# How a nanobody sits on a Nocardioides DUF559 protein

The starting design is a nanobody (VHH) that lays its CDR3 along an exposed loop of the target, a DUF559 domain-containing protein from Nocardioides. All structures and binding effects here are computed estimates, untested by experiment.

Target sequence: MPPDPFESVLRHLALDVPGLRLVPQRVVIGTRQTVRPDLVDDDLRIVVEADSFEWHGGRADLRRDARRYNLLVVDGWIVLRFSWEDVMFDPDHVREVLTAAAQMRTHVGRCPSCAA

Starting nanobody: QVQLVESGGGLVQAGGSLRLACIASGRTSSINAMAWFRQAPGKEREFVAAIDWAGDGGYYGESVKGRFTISRDNAKNTVYLQMNRLKPEDTAVYFCAASVAPTVVVDPPGNYEFWGQGTQVTVSS

This is the structural model for those sequences.
Amino acid sequence: MPPDPFESVLRHLALDVPGLRLVPQRVVIGTRQTVRPDLVDDDLRIVVEADSFEWHGGRADLRRDARRYNLLVVDGWIVLRFSWEDVMFDPDHVREVLTAAAQMRTHVGRCPSCAA
Amino acid sequence: QVQLVESGGGLVQAGGSLRLACIASGRTSSINAMAWFRQAPGKEREFVAAIDWAGDGGYYGESVKGRFTISRDNAKNTVYLQMNRLKPEDTAVYFCAASVAPTVVVDPPGNYEFWGQGTQVTVSS
């Protein structure tokens, strides 16, 4: 299937983020459920969701999304959600958030006194 | 610790079928996912299929989807790979892999901590 333009733009923005390698449509097996996030970096354990256009989805959709995201979060994943509007019209914000998430994963365990 | 032993490889003509088995032993209750990977000479290891250890879903690489089926037998601690309509391109060493991690991305080999020694599958034209 051809890639989603929204997802394609997100992947392009991620190319400018050092250390981040987002791969589309990867399957993640968890202890209670299996999910297929839009974009996954397995090394950094970062998931990025393209929150395409549902601000007021039905109650079942909201409940399902919350359960899915919480599963990943409690297992130590960073879960990022971007709207179509931000991806298309505020890419600097998207890039800034992606960069911050990647930096959180590359700075874990640094010893400040060891560097001084 | 988890030990994995593959069996069922061999020589088969194109269009034929084989069934691989992977028997897990040791601390098998900690396994969250099992997978098959394959490696042809001079190529990188390729994801073939994965299965949720507790569930019933199978997940497949694009090159084998529709031809291969992964399954498990709980009583035997065994995962199977049924390979149908085999092609010469399927020739490779097939490795069984297992992960005990709470979340497992299925297709990178680095997500699996335990590996078998591999079984050769050769498909002649």
């Amino acid at each position: 299937m051809p890639p989603d333009p929204f997802e394609s733009v997100l992947r392009h923005l991620a190319l400018d983020v050092p250390g981040l390698r987002l791969v589309p449509q990867r399957v993640v097996i968890g202890t209670r459920q299996t999910v297929r996030p839009d974009l996954v970096d397995d090394d950094l354990r970062i998931v990025v969701e393209a929150d395409s256009f549902e601000w007021h989805g039905g109650r079942a959709d909201l409940r399902r999304d919350a359960r899915r995201y919480n599963l990943l979060v409690v297992d130590g994943w960073i879960v990022l959600r971007f709207s179509w509007e931000d991806v298309m019209f505020d890419p600097d914000h998207v890039r800034e958030v992606l960069t911050a998430a990647a930096q959180m994963r590359t700075h874990v365990g640094r010893c400040p006194s060891c560097a001084a | 610790q988890v030990q994995l032993v593959e069996s069922g490889g061999g020589l088969v003509q194109a269009g034929g079928s084989l069934r691989l088995a992977c028997i897990a032993s040791g601390r098998t209750s900690s396994i969250n996912a099992m997978a098959w990977f394959r490696q042809a000479p001079g190529k990188e290891r390729e994801f073939v299929a994965a299965i949720d250890w507790a569930g019933d879903g199978g997940y497949y690489g694009e090159s084998v989807k529709g031809r291969f089926t992964i399954s498990r037998d709980n009583a035997k601690n065994t995962v199977y790979l049924q390979m149908n309509r085999l092609k010469p391109e399927d020739t490779a060493v097939y490795f069984c892999a297992a992960s005990v991690a709470p979340t497992v991305v299925v297709d990178p080999p680095g997500n699996y901590e335990f590996w078998g020694q591999g079984t050769q599958v050769t498909v002649s034209s």

Numbering runs sequentially along each chain, with no antibody scheme. In CDR3, Pro102, Val104 and Val106 make backbone hydrogen bonds with the target's Thr31, Ile29 and Val27, respectively. Thr103 hydrogen bonds to the target's Arg45, Asp75 and Trp77, while Val105 rests against its Arg26, Asp42 and Trp77. Binder Asp107 and Pro108 meet target Arg26, and binder Asn111 reaches target Asp42. From CDR1 and CDR2, Ala33, Asp52 and Tyr59 gather around the target's Ile29.

Each design is compared with the parent sequence, meaning the best one so far.

## CDR2 beside the target loop

Mutating Gly55 to Arg and Tyr59 to Phe is predicted to enhance affinity. Gly55 has no steady contact, whereas arginine reaches the target's Gln33. Phe59 stays against the target's Val27 and Thr34, giving up tyrosine's hydrogen bond to Thr34 and its contact with Ile29. The added reach may outweigh those losses, though neither mutation is tested alone. Both enter the parent sequence.

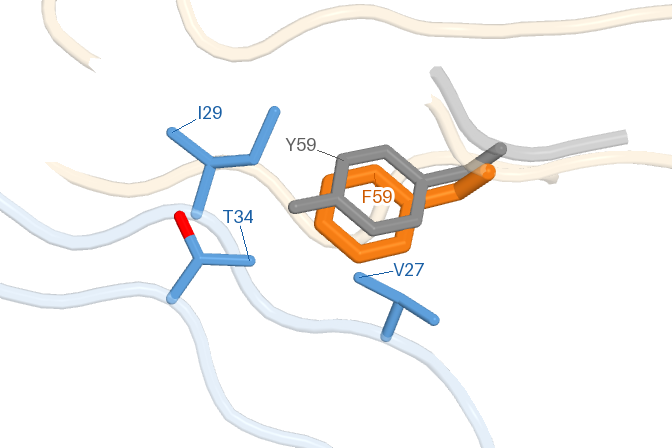
Tyr59 to Phe beside target Val27, Ile29 and Thr34, with the old side chain gray, the new one orange and target residues blue. Each close-up shows one of several predicted models, with close polar atoms joined by dashes; a bond that most other predictions lack is treated as absent in the text.

## The CDR3 stretch along the loop

Thr103 to Val is flagged for a large possible affinity loss. In the parent, threonine lies against the target's Gly30 and Asp75 and hydrogen bonds to Arg45. With valine, no reliable binding pose emerges. The two are nearly the same size, so the missing hydroxyl is the likely cause. Thr103 stays.

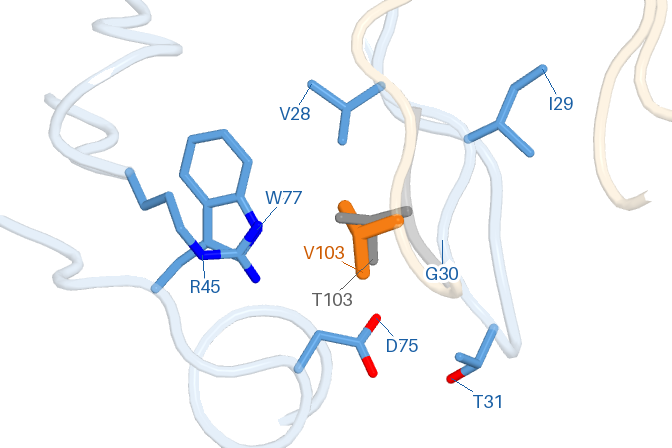
Thr103 to Val, with target Gly30, Arg45, Asp75 and Trp77.

With Pro102 to Asn, the modeled interaction is essentially unaffected. Proline in this parent only grazes the target's Ile29, Gly30 and Thr31. Asparagine settles against Thr31 and makes a backbone hydrogen bond with it, but the extra contact brings no clear benefit, and the parent is unchanged.

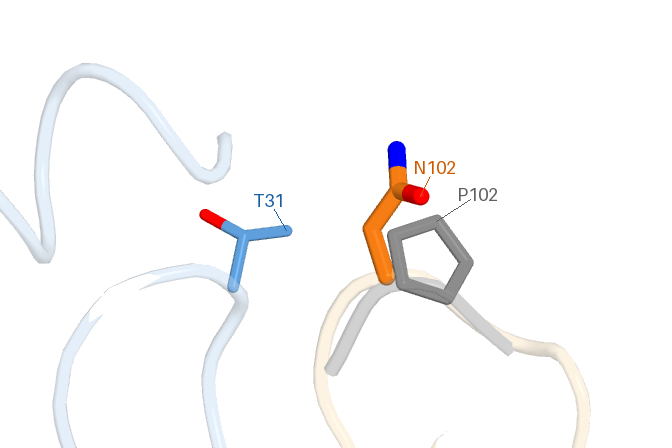
Pro102 to Asn next to target Thr31.

With Pro102 to Phe introduced, predicted affinity falls steeply. Proline's light touch on the target loop gives way to a complex that cannot be placed with confidence. Since asparagine is tolerated, the rigid aromatic bulk is a likelier problem than the loss of proline. The mutation is dropped.

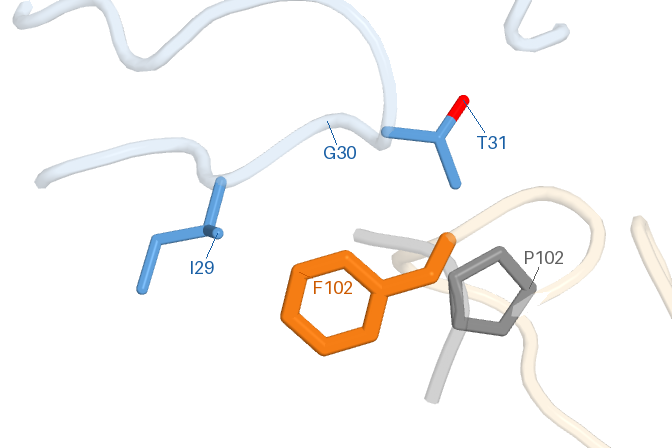
Pro102 to Phe, with target Ile29, Gly30 and Thr31.

Val106 to Leu together with Asp107 to Glu is predicted to reduce affinity greatly. Val106 pairs its backbone with the target's Val27 and nestles against Val27 and Ile29, while Asp107 forms a salt bridge with the target's Arg26. The variant has no dependable pose. Each mutation keeps the chemistry but adds a carbon, which suggests a tight fit at one or both sites. Neither is kept.

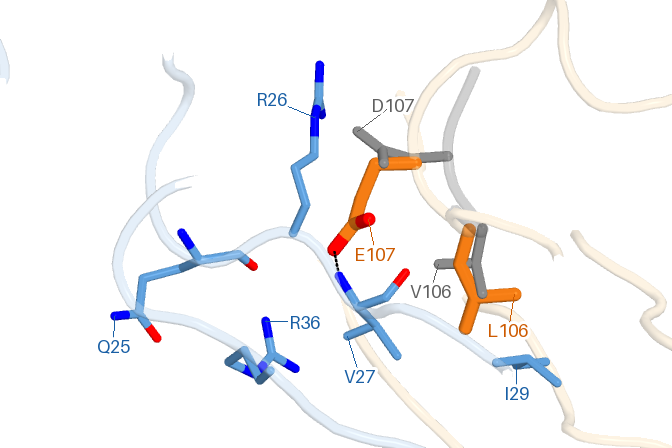
Val106 to Leu and Asp107 to Glu near target Arg26, Val27 and Ile29.

## Around the target's Ile29 and Arg26

Asp52 to Tyr with Pro108 to Asn raises a flag for a large possible affinity loss. In the parent, Asp52 touches the target's Ile29 and hydrogen bonds to Thr34, and Pro108 leans on its Arg26. The model finds no convincing arrangement for the variant. Tyrosine may crowd a spot suited to a short polar group, but the proline mutation could also contribute. The parent stands.

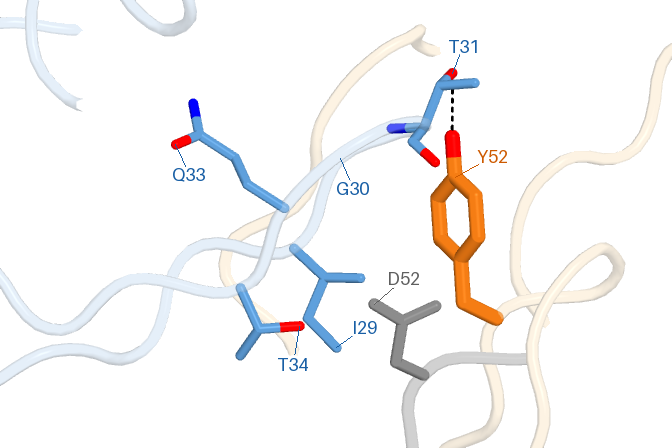
Asp52 to Tyr, with target Ile29, Gln33 and Thr34.

Under Val104 to Tyr and Asp107 to Lys, binding is expected to be strongly disfavored. Val104 supplies a backbone hydrogen bond to the target's Ile29, and Asp107 the salt bridge to its Arg26. No trustworthy pose remains. Lysine would put a positive charge beside that arginine, and tyrosine could disturb the backbone pairing. Either might suffice, and both are discarded.

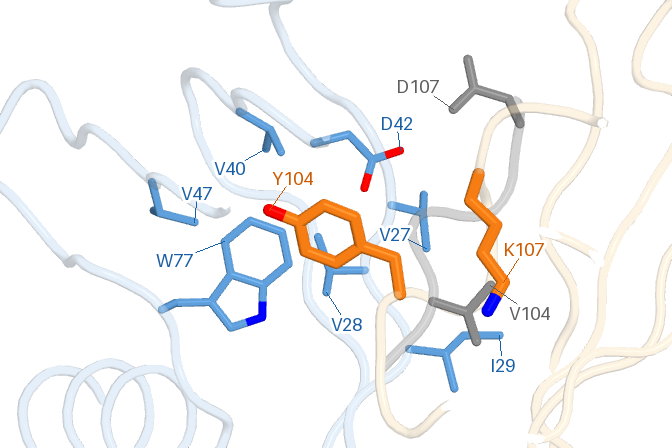
Val104 to Tyr and Asp107 to Lys laid onto the parent's pose, with target Val27, Ile29, Asp42 and Trp77.

## CDR3 against the target's Asp42, Arg45 and Asp75

With Pro102 to Lys and Pro108 to Ser, computed affinity rises. Where Pro102 merely brushes the loop, lysine lies against the target's Thr31 and Asp75, a plausible setting for a flexible, positive side chain. Ser108 trades proline's contact with target Arg26 for a hydrogen bond to Asp42. Elsewhere, binder Asn111 gains a hydrogen bond to target Arg45, and binder Thr103 loses touch with Gly30. The credit belongs to the pair, which joins the parent sequence.

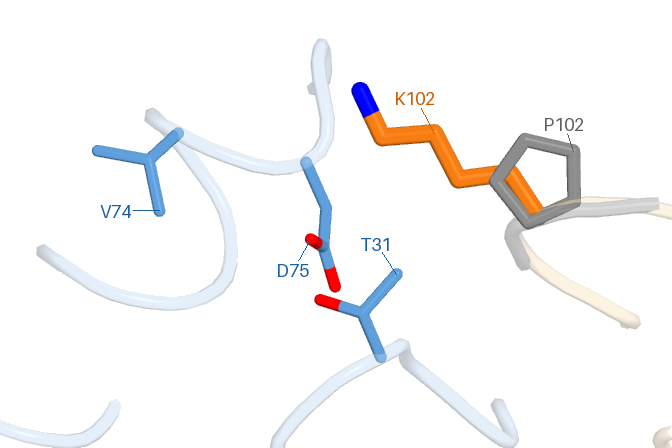
Pro102 to Lys, with target Thr31, Val74 and Asp75.

Thr103 to Pro plus Asn111 to Gln is predicted to reduce affinity. Pro103 sits against the target's Arg45, Asp75 and Trp77 but lacks threonine's hydrogen bond to Arg45. Gln111 scarcely reaches target Asp42, whereas asparagine bonds to both Asp42 and Arg45. Binder Phe59 picks up contact with target Ile29, apparently too little to offset the lost polar contacts. The pair is not kept.

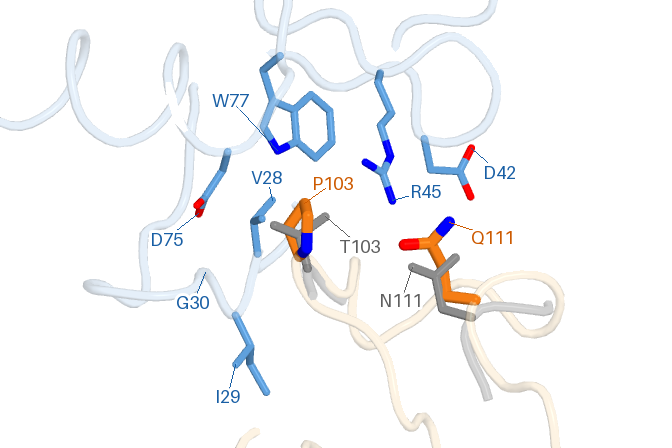
Thr103 to Pro and Asn111 to Gln, with target Asp42, Arg45, Asp75 and Trp77.

The flag on Val104 to Trp with Asn111 to Glu is a large possible affinity loss. The parent has Val104 backbone-paired with target Ile29 and Asn111 bonded to target Asp42 and Arg45, while the variant yields no credible pose. Tryptophan may be too bulky, and glutamate could be repelled by Asp42 despite the nearby arginine. The parent carries on.

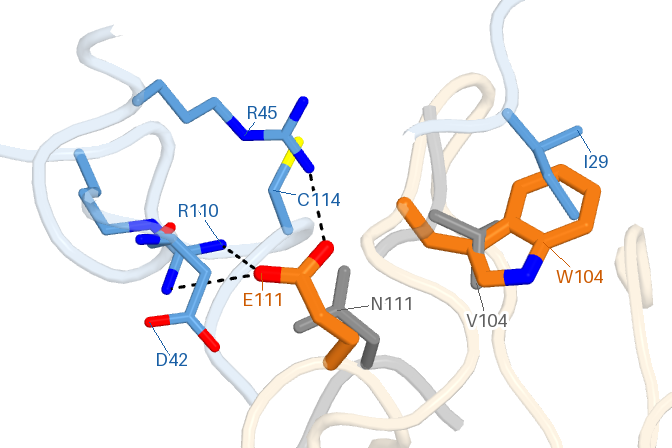
Val104 to Trp and Asn111 to Glu near target Ile29, Asp42 and Arg45.

Under Thr103 to Val, now on the parent carrying Lys102 and Ser108, the modeled interaction is disfavored. This time a pose survives, with valine against the target's Asp75 and Trp77, but the hydrogen bond to Arg45 is gone. The milder penalty suggests that this parent cushions the mutation, although both backgrounds prefer threonine, which stays.

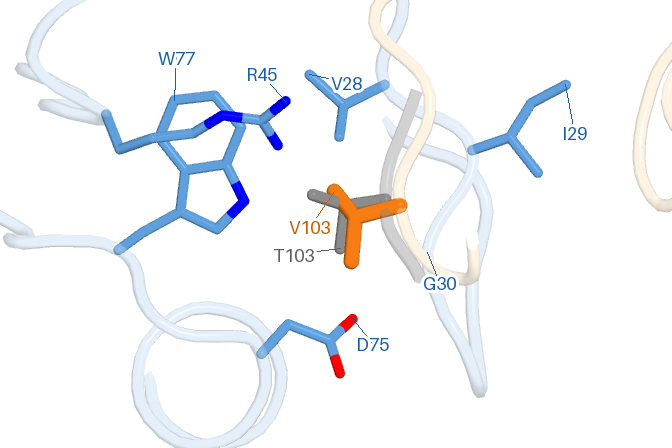
Thr103 to Val among target Gly30, Arg45, Asp75 and Trp77.

## CDR1 and the flanks of the site

With Ala33 to Gly and Ser108 to Tyr introduced, predicted affinity drops sharply. Ala33 only skims the target's Ile29, and Ser108 hydrogen bonds to its Asp42. The variant cannot be positioned reliably. Glycine might loosen CDR1, or tyrosine might be too long to stand in for serine. Neither goes forward.

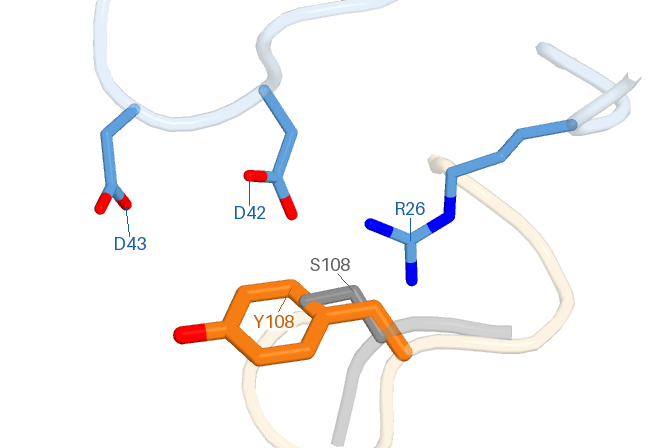
Ser108 to Tyr beside target Arg26, Asp42 and Asp43.

Asn32 to Arg is predicted to enhance affinity. Asparagine hardly reaches the target's Ile29, while arginine lies against both Ile29 and Thr31, and binder Thr103 regains contact with target Gly30. No new salt bridge appears, so the benefit probably comes from a long side chain covering more of the loop. This lone mutation enters the parent sequence.

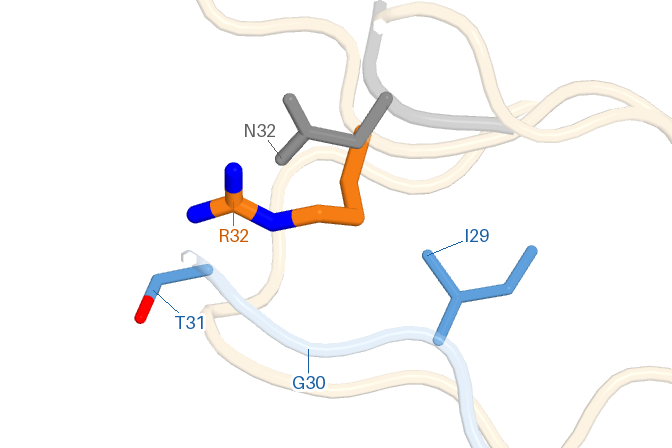
Asn32 to Arg, with target Ile29, Gly30 and Thr31.

Val104 to Tyr with Ser108 to Ile is flagged for a large possible affinity loss. The parent's backbone bond from Val104 to target Ile29 and hydrogen bond from Ser108 to target Asp42 give way to an uncertain pose. Isoleucine has no hydroxyl to offer Asp42, and an aromatic at 104 is again suspect, though it is never tested alone. Both are set aside.

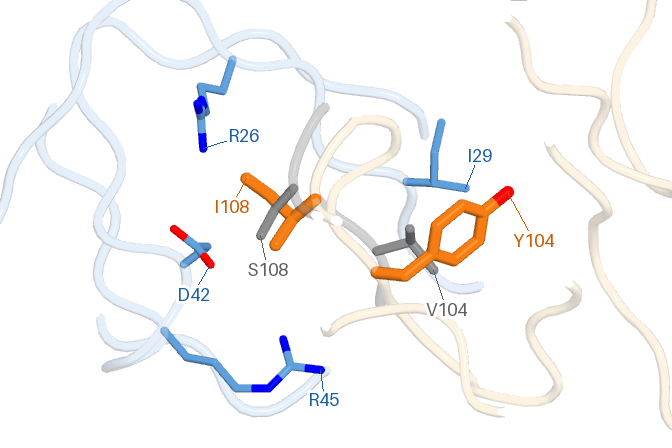
Val104 to Tyr and Ser108 to Ile, with target Arg26, Ile29, Asp42 and Arg45.

Under Asn111 to Tyr, binding is expected to be about the same. Asparagine's hydrogen bond to target Arg45 is replaced by contact with target Asp42 and a hydrogen bond to its backbone. Meanwhile, binder Thr103 loses its bond to Arg45 and its contact with Trp77. The new contacts may compensate, so that Arg45 bond is evidently not indispensable in every setting. Asn111 is retained.

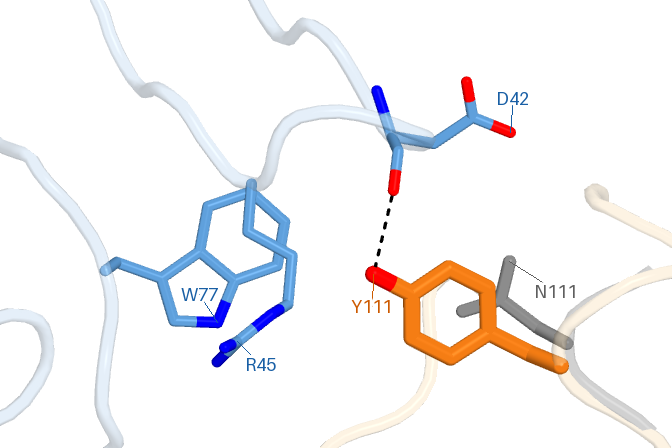
Asn111 to Tyr near target Asp42, Arg45 and Trp77.

With Phe59 to Thr and Val106 to Leu, computed affinity falls steeply. Phe59 covers the target's Val27 and Thr34, while Val106 fits against its Val27 and Ile29 and bonds to the Val27 backbone. No reliable pose is found. Threonine would cover less surface and leucine changes the fit, so either may be responsible. The parent is kept.

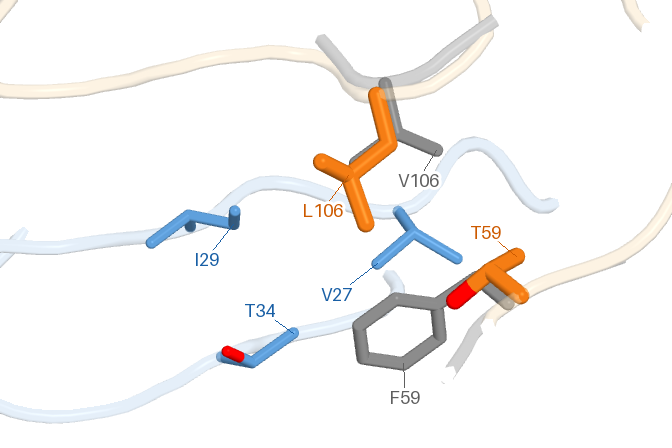
Val106 to Leu and Phe59 to Thr, with target Val27, Ile29 and Thr34.

## The whole interface

The best design carries Asn32 to Arg, Gly55 to Arg, Tyr59 to Phe, Pro102 to Lys and Pro108 to Ser. It is predicted to bind far better than the start, with a confidently modeled interface. In that model, Arg55 also hydrogen bonds to the backbone of target Gly30, Thr31 and Gln33, and Lys102 to the backbone of target Val74.

Final nanobody: QVQLVESGGGLVQAGGSLRLACIASGRTSSIRAMAWFRQAPGKEREFVAAIDWARDGGFYGESVKGRFTISRDNAKNTVYLQMNRLKPEDTAVYFCAASVAKTVVVDSPGNYEFWGQGTQVTVSS

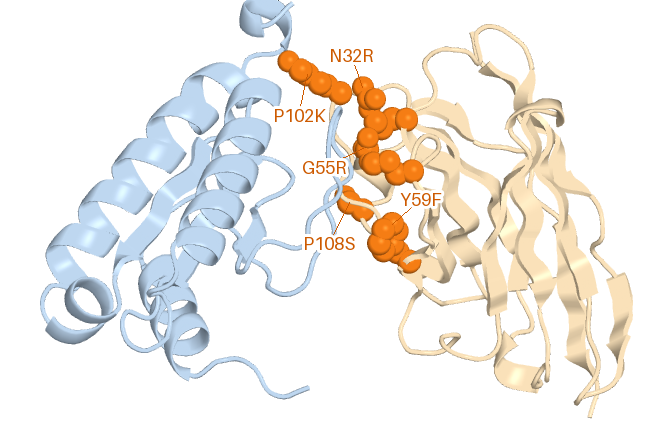
The final complex, with the target pale blue, the binder pale orange and side chains that differ from the start as orange spheres.

The predictions favor a CDR3 that pairs its backbone with the target's Val27 and Ile29 through compact valines at binder positions 104 and 106, with Val105 against target Arg26, Asp42 and Trp77. They favor threonine at 103 facing target Arg45 and Trp77, aspartate at 107 for target Arg26, and serine at 108 for target Asp42. Around the loop, the preferred binder has long, flexible, basic side chains at 32, 55 and 102, a short polar residue at 52 and an aromatic at 59. Position 111 accepts asparagine or tyrosine.

The clearest things to avoid are phenylalanine at 102 and valine at 103. Larger residues at 52, 104 and 106, bulky ones at 108, and longer or oppositely charged ones at 107 also look unfavorable, though that evidence comes only from paired mutations.